Substitutions in a minibinder against a universal stress protein

The starting design is an 88-residue minibinder modelled against a universal stress protein from Actinomycetota. Its first strand pairs with a target strand, and its third helix lies along a neighbouring target helix. All structures and binding effects here are computed estimates that await experimental confirmation.

Target sequence: MGCYHRILVALDGSPDADAALEHAVELARDQHALITQLTVAPPVPTPVGAAASAPPDAIDAHTALMREATNSIPADIGVTTRLERGNPAETILRLTREEDHDLVVMGSHGHSRVHRALLGSVSERVLQASRVPVLLMRHETAEPVAAGGEPVH

Starting binder sequence: GPPPSHKNGTYLSLDSEEQAEELRDRVKELAESEEIKRAMKEYGAEIEVEVRKLGTDRVRTEIKFTSKDLMFILFDGIMEIYNEIMAQ

Computed backbone of the complex, before any changes:
Amino acid sequence: MGCYHRILVALDGSPDADAALEHAVELARDQHALITQLTVAPPVPTPVGAAASAPPDAIDAHTALMREATNSIPADIGVTTRLERGNPAETILRLTREEDHDLVVMGSHGHSRVHRALLGSVSERVLQASRVPVLLMRHETAEPVAAGGEPVH
Amino acid sequence: GPPPSHKNGTYLSLDSEEQAEELRDRVKELAESEEIKRAMKEYGAEIEVEVRKLGTDRVRTEIKFTSKDLMFILFDGIMEIYNEIMAQ
């Protein structure tokens, strides 16, 4: 019986989020914890008098991400695959309050890699407001050294 | 109480209780095909589908499985139904 029982992992397909999932799996094995893997789609625009829907290719991308993440989790670890719509940070915070998640694991940045910023906007907001521990992960930059250049993002 | 046997799931948020009930009903119908019934017997697997209302305006369909294999087998079909409902 470990310290953590329900780990929330936020996924967006970025390298930092992939590192977060990998680490969460190792931790869940050690702690005998369940994983909720969360994907948040953007809110559906609802103009007055018009039906609004998410773009089909955006929904397909979320399906592929959820499938790939589920396949990476060992069979002996229970997993809930969760799709929500809305603001990612507020959704993460809501789930931790309402559904007894006791750890959040997420990437430090999303797809936009701006080295001047210490954290992405989602992770910064989650750190400010979370009532449970938040573990931020960075992916390891691995690139061939060809001509003496410094690795870049 | 009963042992917790449904450790795997696909939880999908919808915009109305009617949409969530449609997803529930269509997923139950999907699970009744002969191919899926055979898979459930082969894996010793069960499926439970519930609509959950959270607060005044949030609703989701919770699709719970005793087998990760069954969850994976049904995932694309469930997402196709979800996408059809959300596109209406």

Binder Lys7, Gly9, Tyr11 and Ser13 form backbone hydrogen bonds along target Val79, Thr81 and Leu83. On the binder helix, Phe72, Phe75, Asp76 and Met79 face the target between Thr63 and Asn71. Each step makes substitutions in the baseline, the best binder so far, and only improvements are carried forward.

1. Lys7 to Leu and Gly9 to Val alter the start of the strand pairing, where both bond to the target backbone and Lys7 rests on target Leu34. Predicted engagement is reduced relative to the baseline. Their backbone bonds persist, but the Leu34 contact goes, as does the bond from binder Asn8 to target Val79. Either substitution may disturb the local fit.

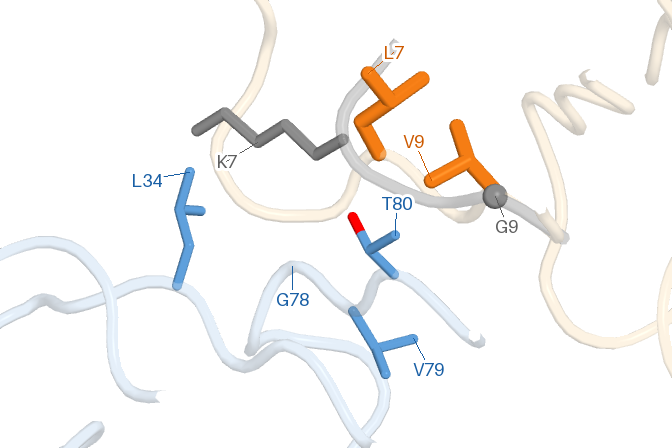
Lys7 to Leu and Gly9 to Val, with old side chains gray, new ones orange, and target Leu34, Gly78, Val79 and Thr80 blue. Only one of the repeated predictions is pictured each time, with dashes for its possible hydrogen bonds; some don't hold up in repeat predictions, and the text doesn't count them.

2. Asp76 to Gln neutralizes a helix residue that forms a salt bridge with target Arg67. The substitution severely compromises predicted affinity. The variant cannot be placed reliably on the target, plausibly because an amide cannot replace the charge pairing.

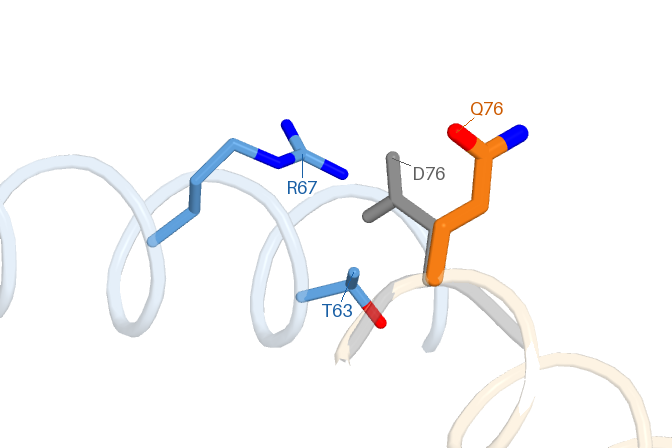
Asp76 to Gln, overlaid on the baseline pose beside target Thr63 and Arg67.

3. Asp76 to Glu keeps the charge facing target Arg67 and adds a methylene group. The computed result is a large regression from the baseline, again without a dependable binding geometry. Charge alone appears insufficient, and the short reach of aspartate probably matters.

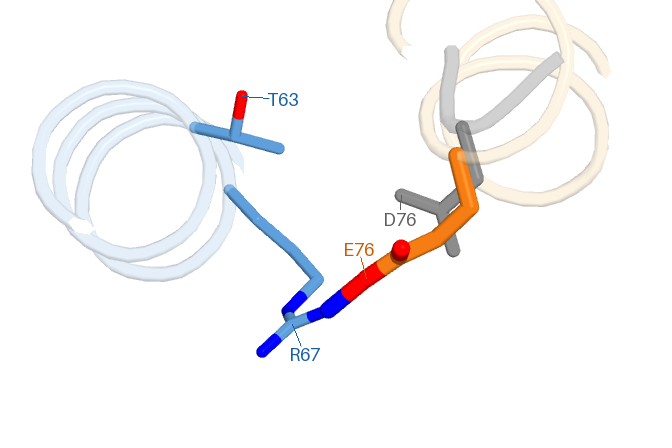
Asp76 to Glu beside target Thr63 and Arg67.

4. Ser13 to Leu replaces a strand residue that hydrogen-bonds to target Glu84 and pairs with the backbone of target Leu83. Set against the baseline, its modelled binding is far inferior. No convincing complex emerges. Leucine lacks the hydroxyl and may be too bulky for this polar site.

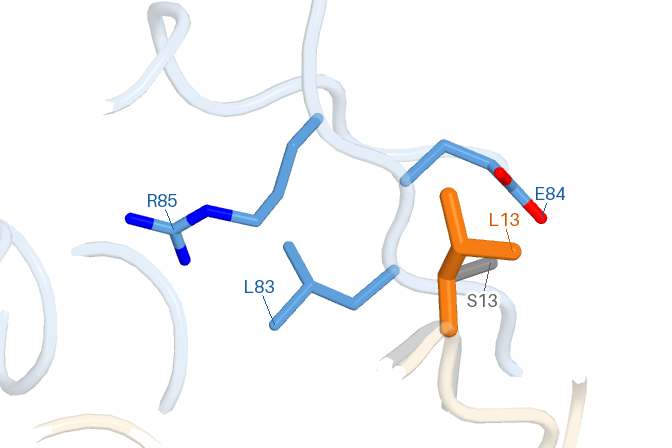
Ser13 to Leu, overlaid on the baseline pose beside target Leu83, Glu84 and Arg85.

5. Lys7 to Pro and Phe75 to Tyr change a loop residue touching target Leu34 and a helix residue lying against target Thr63, Met66 and Arg67. Predicted affinity is diminished. Pro7 loses target Leu34, which binder Pro4 picks up, and Tyr75 loses target Arg67. The binder strand also loosens at target Leu83. Proline's rigidity or the added hydroxyl could be responsible.

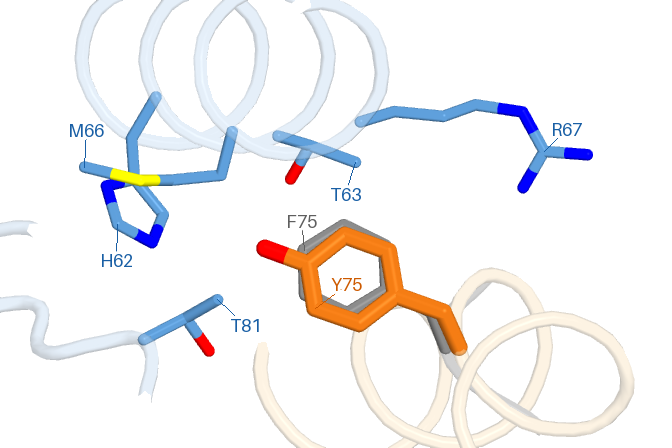
Phe75 to Tyr among target His62, Thr63, Met66, Arg67 and Thr81.

6. Lys68 to Arg changes a helix residue that touches target Val79 and bonds to the backbone of target Ile73 and Pro74. Predicted engagement improves, and this variant becomes the baseline. Arginine keeps those contacts, adds bonds to the backbone of target Thr70 and Ile77, and meets target Ala75. Binder Tyr82 and Asn83 also gain contacts with target Ile59 and Asp60, respectively. The gain may reflect the guanidinium group reaching more carbonyls than lysine can, or a better seating of the helix.

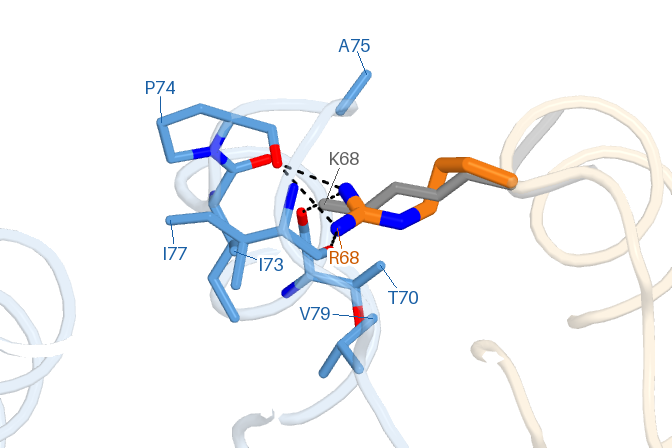
Lys68 to Arg among target Thr70, Ile73, Pro74, Ala75, Ile77 and Val79.

7. Asn8 to Ser shortens a strand residue that bonds to the backbone of target Val79. The substitution lowers predicted affinity. Serine keeps that bond, but binder Lys7 loses its own to Val79, and binder Phe75 leaves target Thr63, suggesting a shift in how the binder sits.

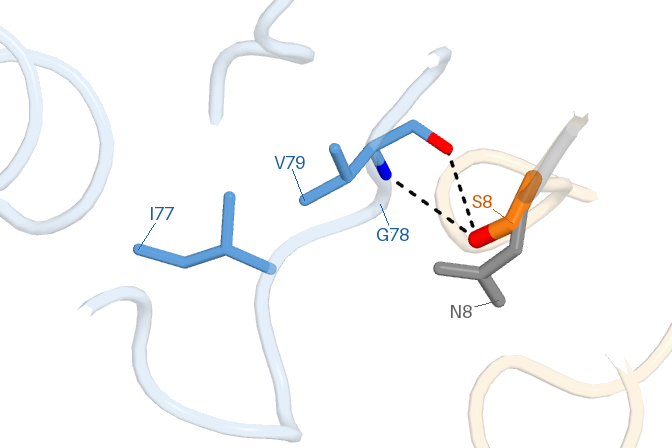
Asn8 to Ser beside target Ile77, Gly78 and Val79.

8. Tyr11 to Ile and Met86 to Leu alter a strand residue lying over target Thr80 and Arg82 and a helix residue against target Arg85. The prediction is essentially unchanged from the baseline. Both new side chains keep that packing, which may explain the tolerance, although the binder strand loses its contacts with target Leu83.

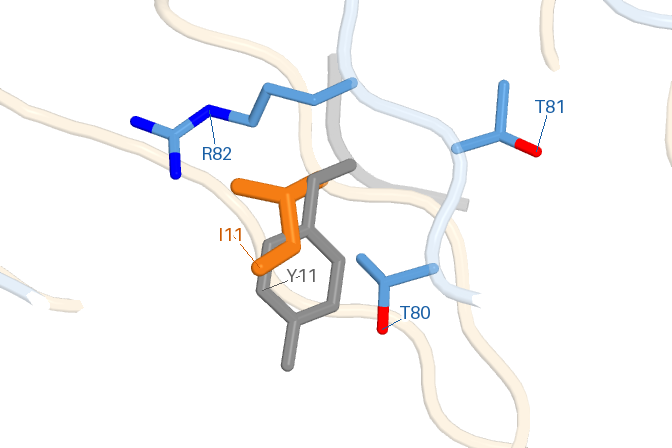
Tyr11 to Ile beside target Thr80, Thr81 and Arg82.

9. Met71 to Phe and Phe75 to Lys change the helix face, where Met71 grazes target Thr70 and Val79, and Phe75 covers target Thr63, Met66 and Arg67. Compared with the baseline, predicted binding is far weaker, with no reliable placement. Lysine would put a positive charge near target Arg67, and the new ring may crowd the interface, but their effects cannot be separated.

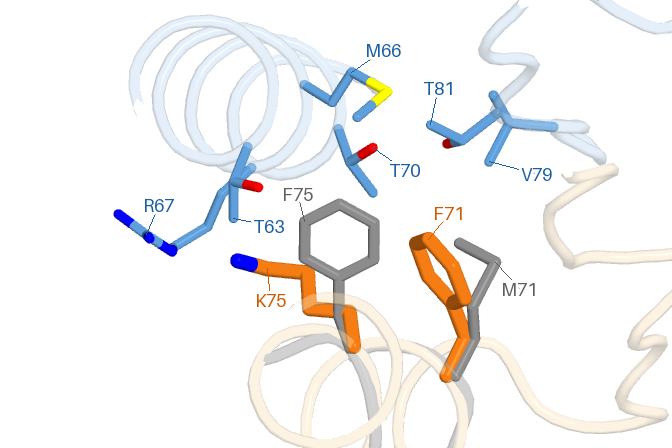
Met71 to Phe and Phe75 to Lys, overlaid on the baseline pose near target Thr63, Met66, Arg67, Thr70 and Val79.

10. Tyr82 to Pro replaces a helix residue nestled against target Ile59 and Leu83. Expected affinity is diminished. Proline makes no lasting target contact, and the binder strand lets go of target Leu83, although binder Met79 now reaches it. Loss of the ring and distortion of the helix are both likely causes.

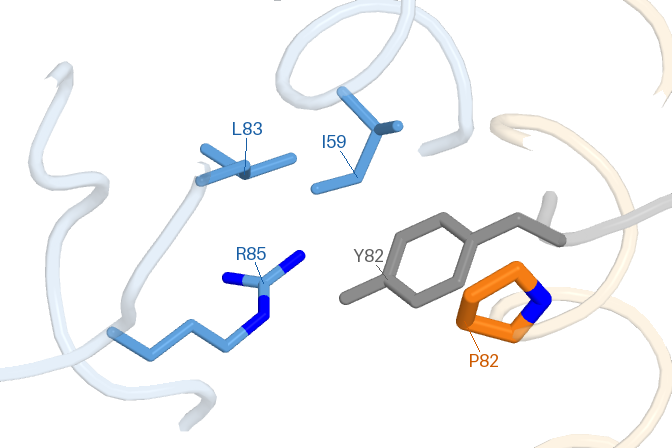
Tyr82 to Pro near target Ile59, Leu83 and Arg85.

11. Tyr11 to Ile, over target Thr80 and Arg82, now comes with Phe72 to Lys, which replaces a ring resting on target Arg67 and Asn71. Computed engagement improves, and both substitutions enter the baseline. Ile11 keeps the packing and backbone bonds, while Lys72 only brushes target Thr70 and Asn71. The contacts do not explain the gain, and neither substitution can be credited alone.

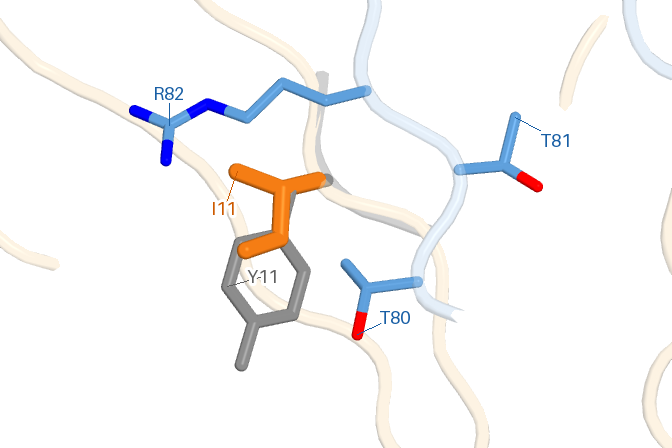
Tyr11 to Ile next to target Thr80, Thr81 and Arg82.

12. Leu23 to Val and Lys41 to Glu lie in the binder's first and second helices, without sustained target contact. The pair spares predicted affinity, probably because both positions remain outside the interface. Elsewhere, binder Tyr82 gains a hydrogen bond to target Arg85.

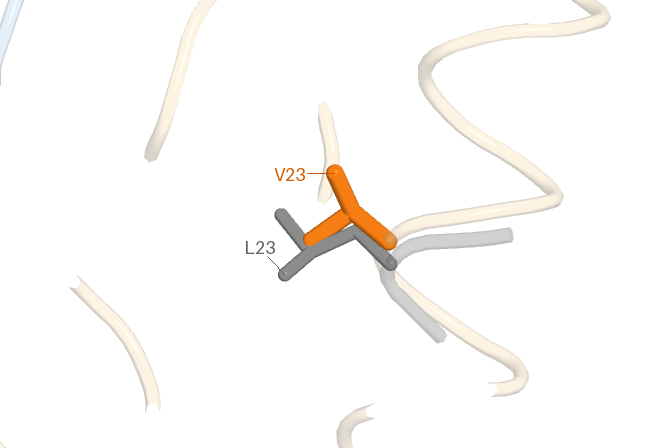
Leu23 to Val, with no target residue near enough to show.

13. Arg68 to Tyr and Met86 to Glu alter opposite ends of the third helix, where Arg68 bonds to the target backbone between Thr70 and Ile77 and Met86 touches target Arg85. The prediction is a regression from the baseline. Tyr68 bonds to target Thr70 and Ile73 but not Pro74 or Ile77, and Glu86 forms a salt bridge with target Arg85. A rigid ring may fit the target loop poorly, or the salt bridge may not repay the lost methionine packing.

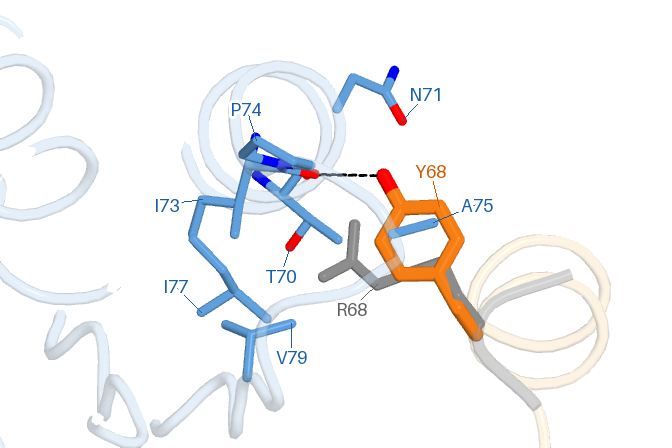
Arg68 to Tyr among target Thr70, Ile73, Pro74, Ala75, Ile77 and Val79.

14. Thr61 to Val removes a hydroxyl from the binder's third strand, at a position with no persistent target contact. Set against the baseline, its modelled binding is indistinguishable. Valine also stays clear of the target, and binder Lys7 loses target Leu34 at no apparent cost.

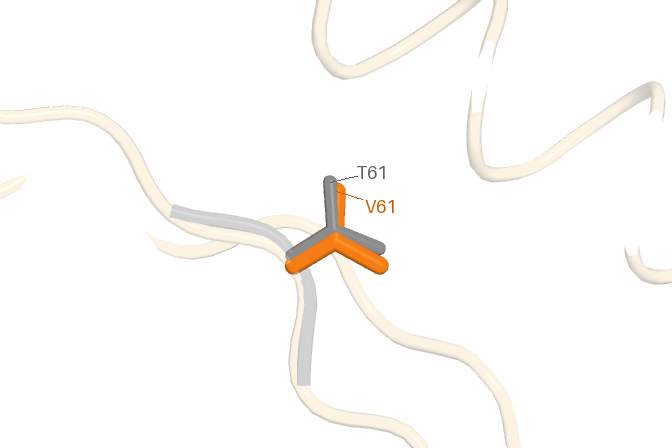
Thr61 to Val, with no target residue close enough to draw.

15. Lys72 to Arg changes a helix residue that lightly touches target Thr70 and Asn71. Predicted affinity is retained. Arginine gains a hydrogen bond to target Asn71, which may add little because water competes for such bonds.

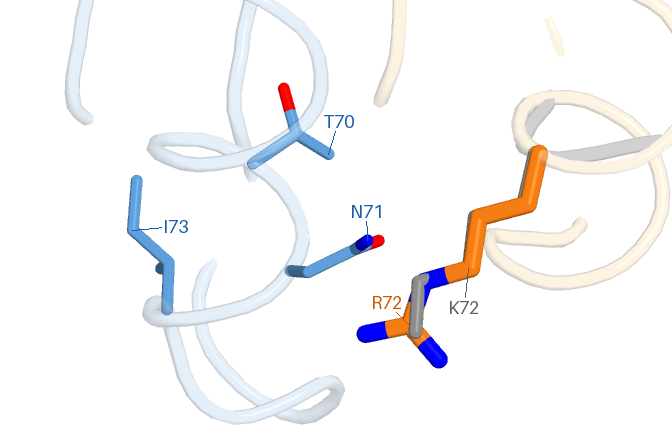
Lys72 to Arg near target Thr70, Asn71 and Ile73.

16. Met86 to Leu, now alone, changes the residue against target Arg85. Predicted engagement is comparable to the baseline. Leucine keeps that packing, and binder Ser13 gains a backbone hydrogen bond to the same arginine. Either nonpolar side chain seems adequate.

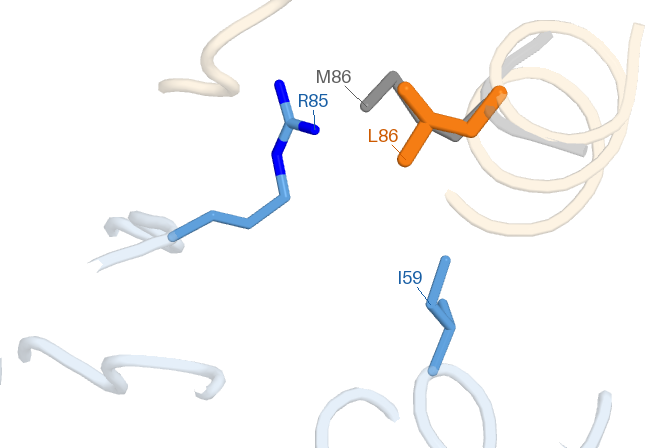
Met86 to Leu near target Ile59 and Arg85.

17. Leu74 to Met changes a residue of the third helix that has no regular target partner. The substitution leaves computed affinity about the same. Methionine gains no partner either, consistent with a conservative exchange outside the interface.

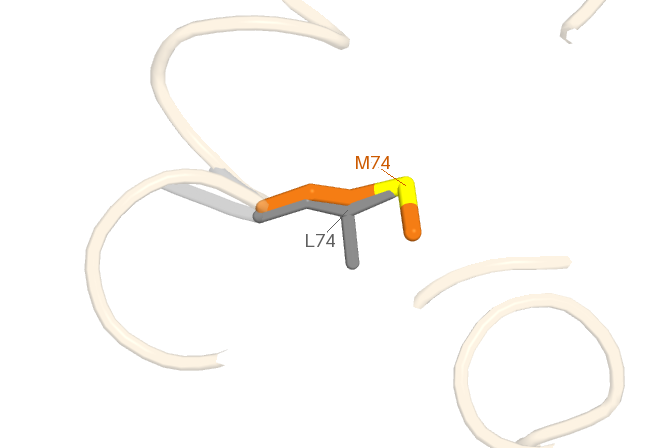
Leu74 to Met, with no target residue in range.

18. Leu12 to Ile and Arg68 to Gly change a strand residue against target Leu83 and the side chain bonded to the target backbone between Thr70 and Ile77. The prediction shows no clear change from the baseline. Ile12 keeps its packing, while Gly68 loses the arginine's contacts. New bonds from binder Lys72 to the backbone of target Ile73, and from binder Asn83 to target Thr63, may compensate, as may Ile12. Arg68 thus appears dispensable in this setting.

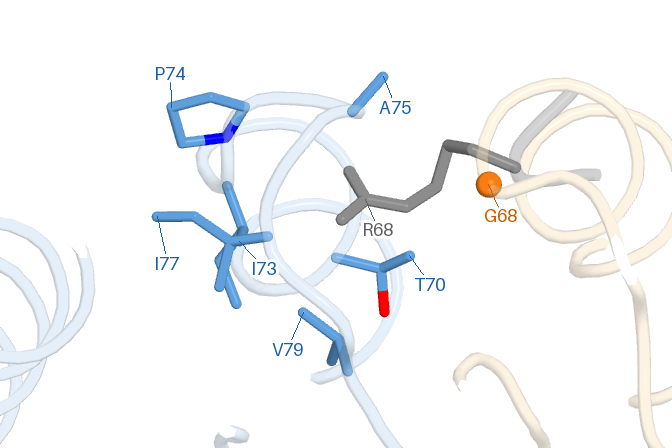
Arg68 to Gly near target Thr70, Ile73, Pro74, Ala75, Ile77 and Val79.

The best design is that of step 11, which carries Tyr11 to Ile, Lys68 to Arg and Phe72 to Lys. Its predicted binding is far better than that of the starting design, and its interface is modelled with confidence.

Final binder sequence: GPPPSHKNGTILSLDSEEQAEELRDRVKELAESEEIKRAMKEYGAEIEVEVRKLGTDRVRTEIKFTSRDLMKILFDGIMEIYNEIMAQ

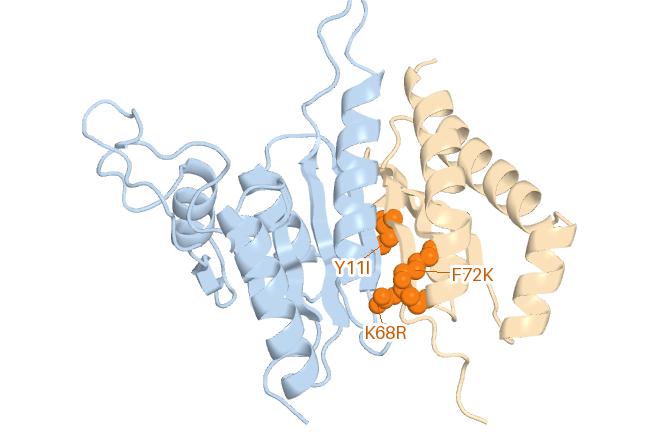
The final complex, with the target pale blue, the binder pale orange and the substituted side chains as orange spheres.

The predictions favor a binder that pairs a strand with target Val79 to Leu83 and lays a helix beside it. On the binder strand, they favor Asn8, a side chain such as isoleucine at position 11 over target Thr80 and Arg82, an aliphatic residue at 12, and small, polar Ser13 beside target Glu84.

On the binder helix, they favor Asp76 against target Arg67, Phe75 over target Thr63 and Met66, Tyr82 against target Ile59 and Leu83, and methionine or leucine at 86. Arginine is preferred to lysine at binder position 68, facing the target loop's carbonyls, although glycine is tolerated alongside Ile12 and Lys72. Position 72 accepts lysine or arginine.

The largest predicted losses, and so the changes most worth avoiding, come from glutamine or glutamate at binder position 76, leucine at 13, and Phe71 combined with Lys75. Proline at 82 and serine at 8 are also disfavored, while the substitutions tried away from the interface make little difference.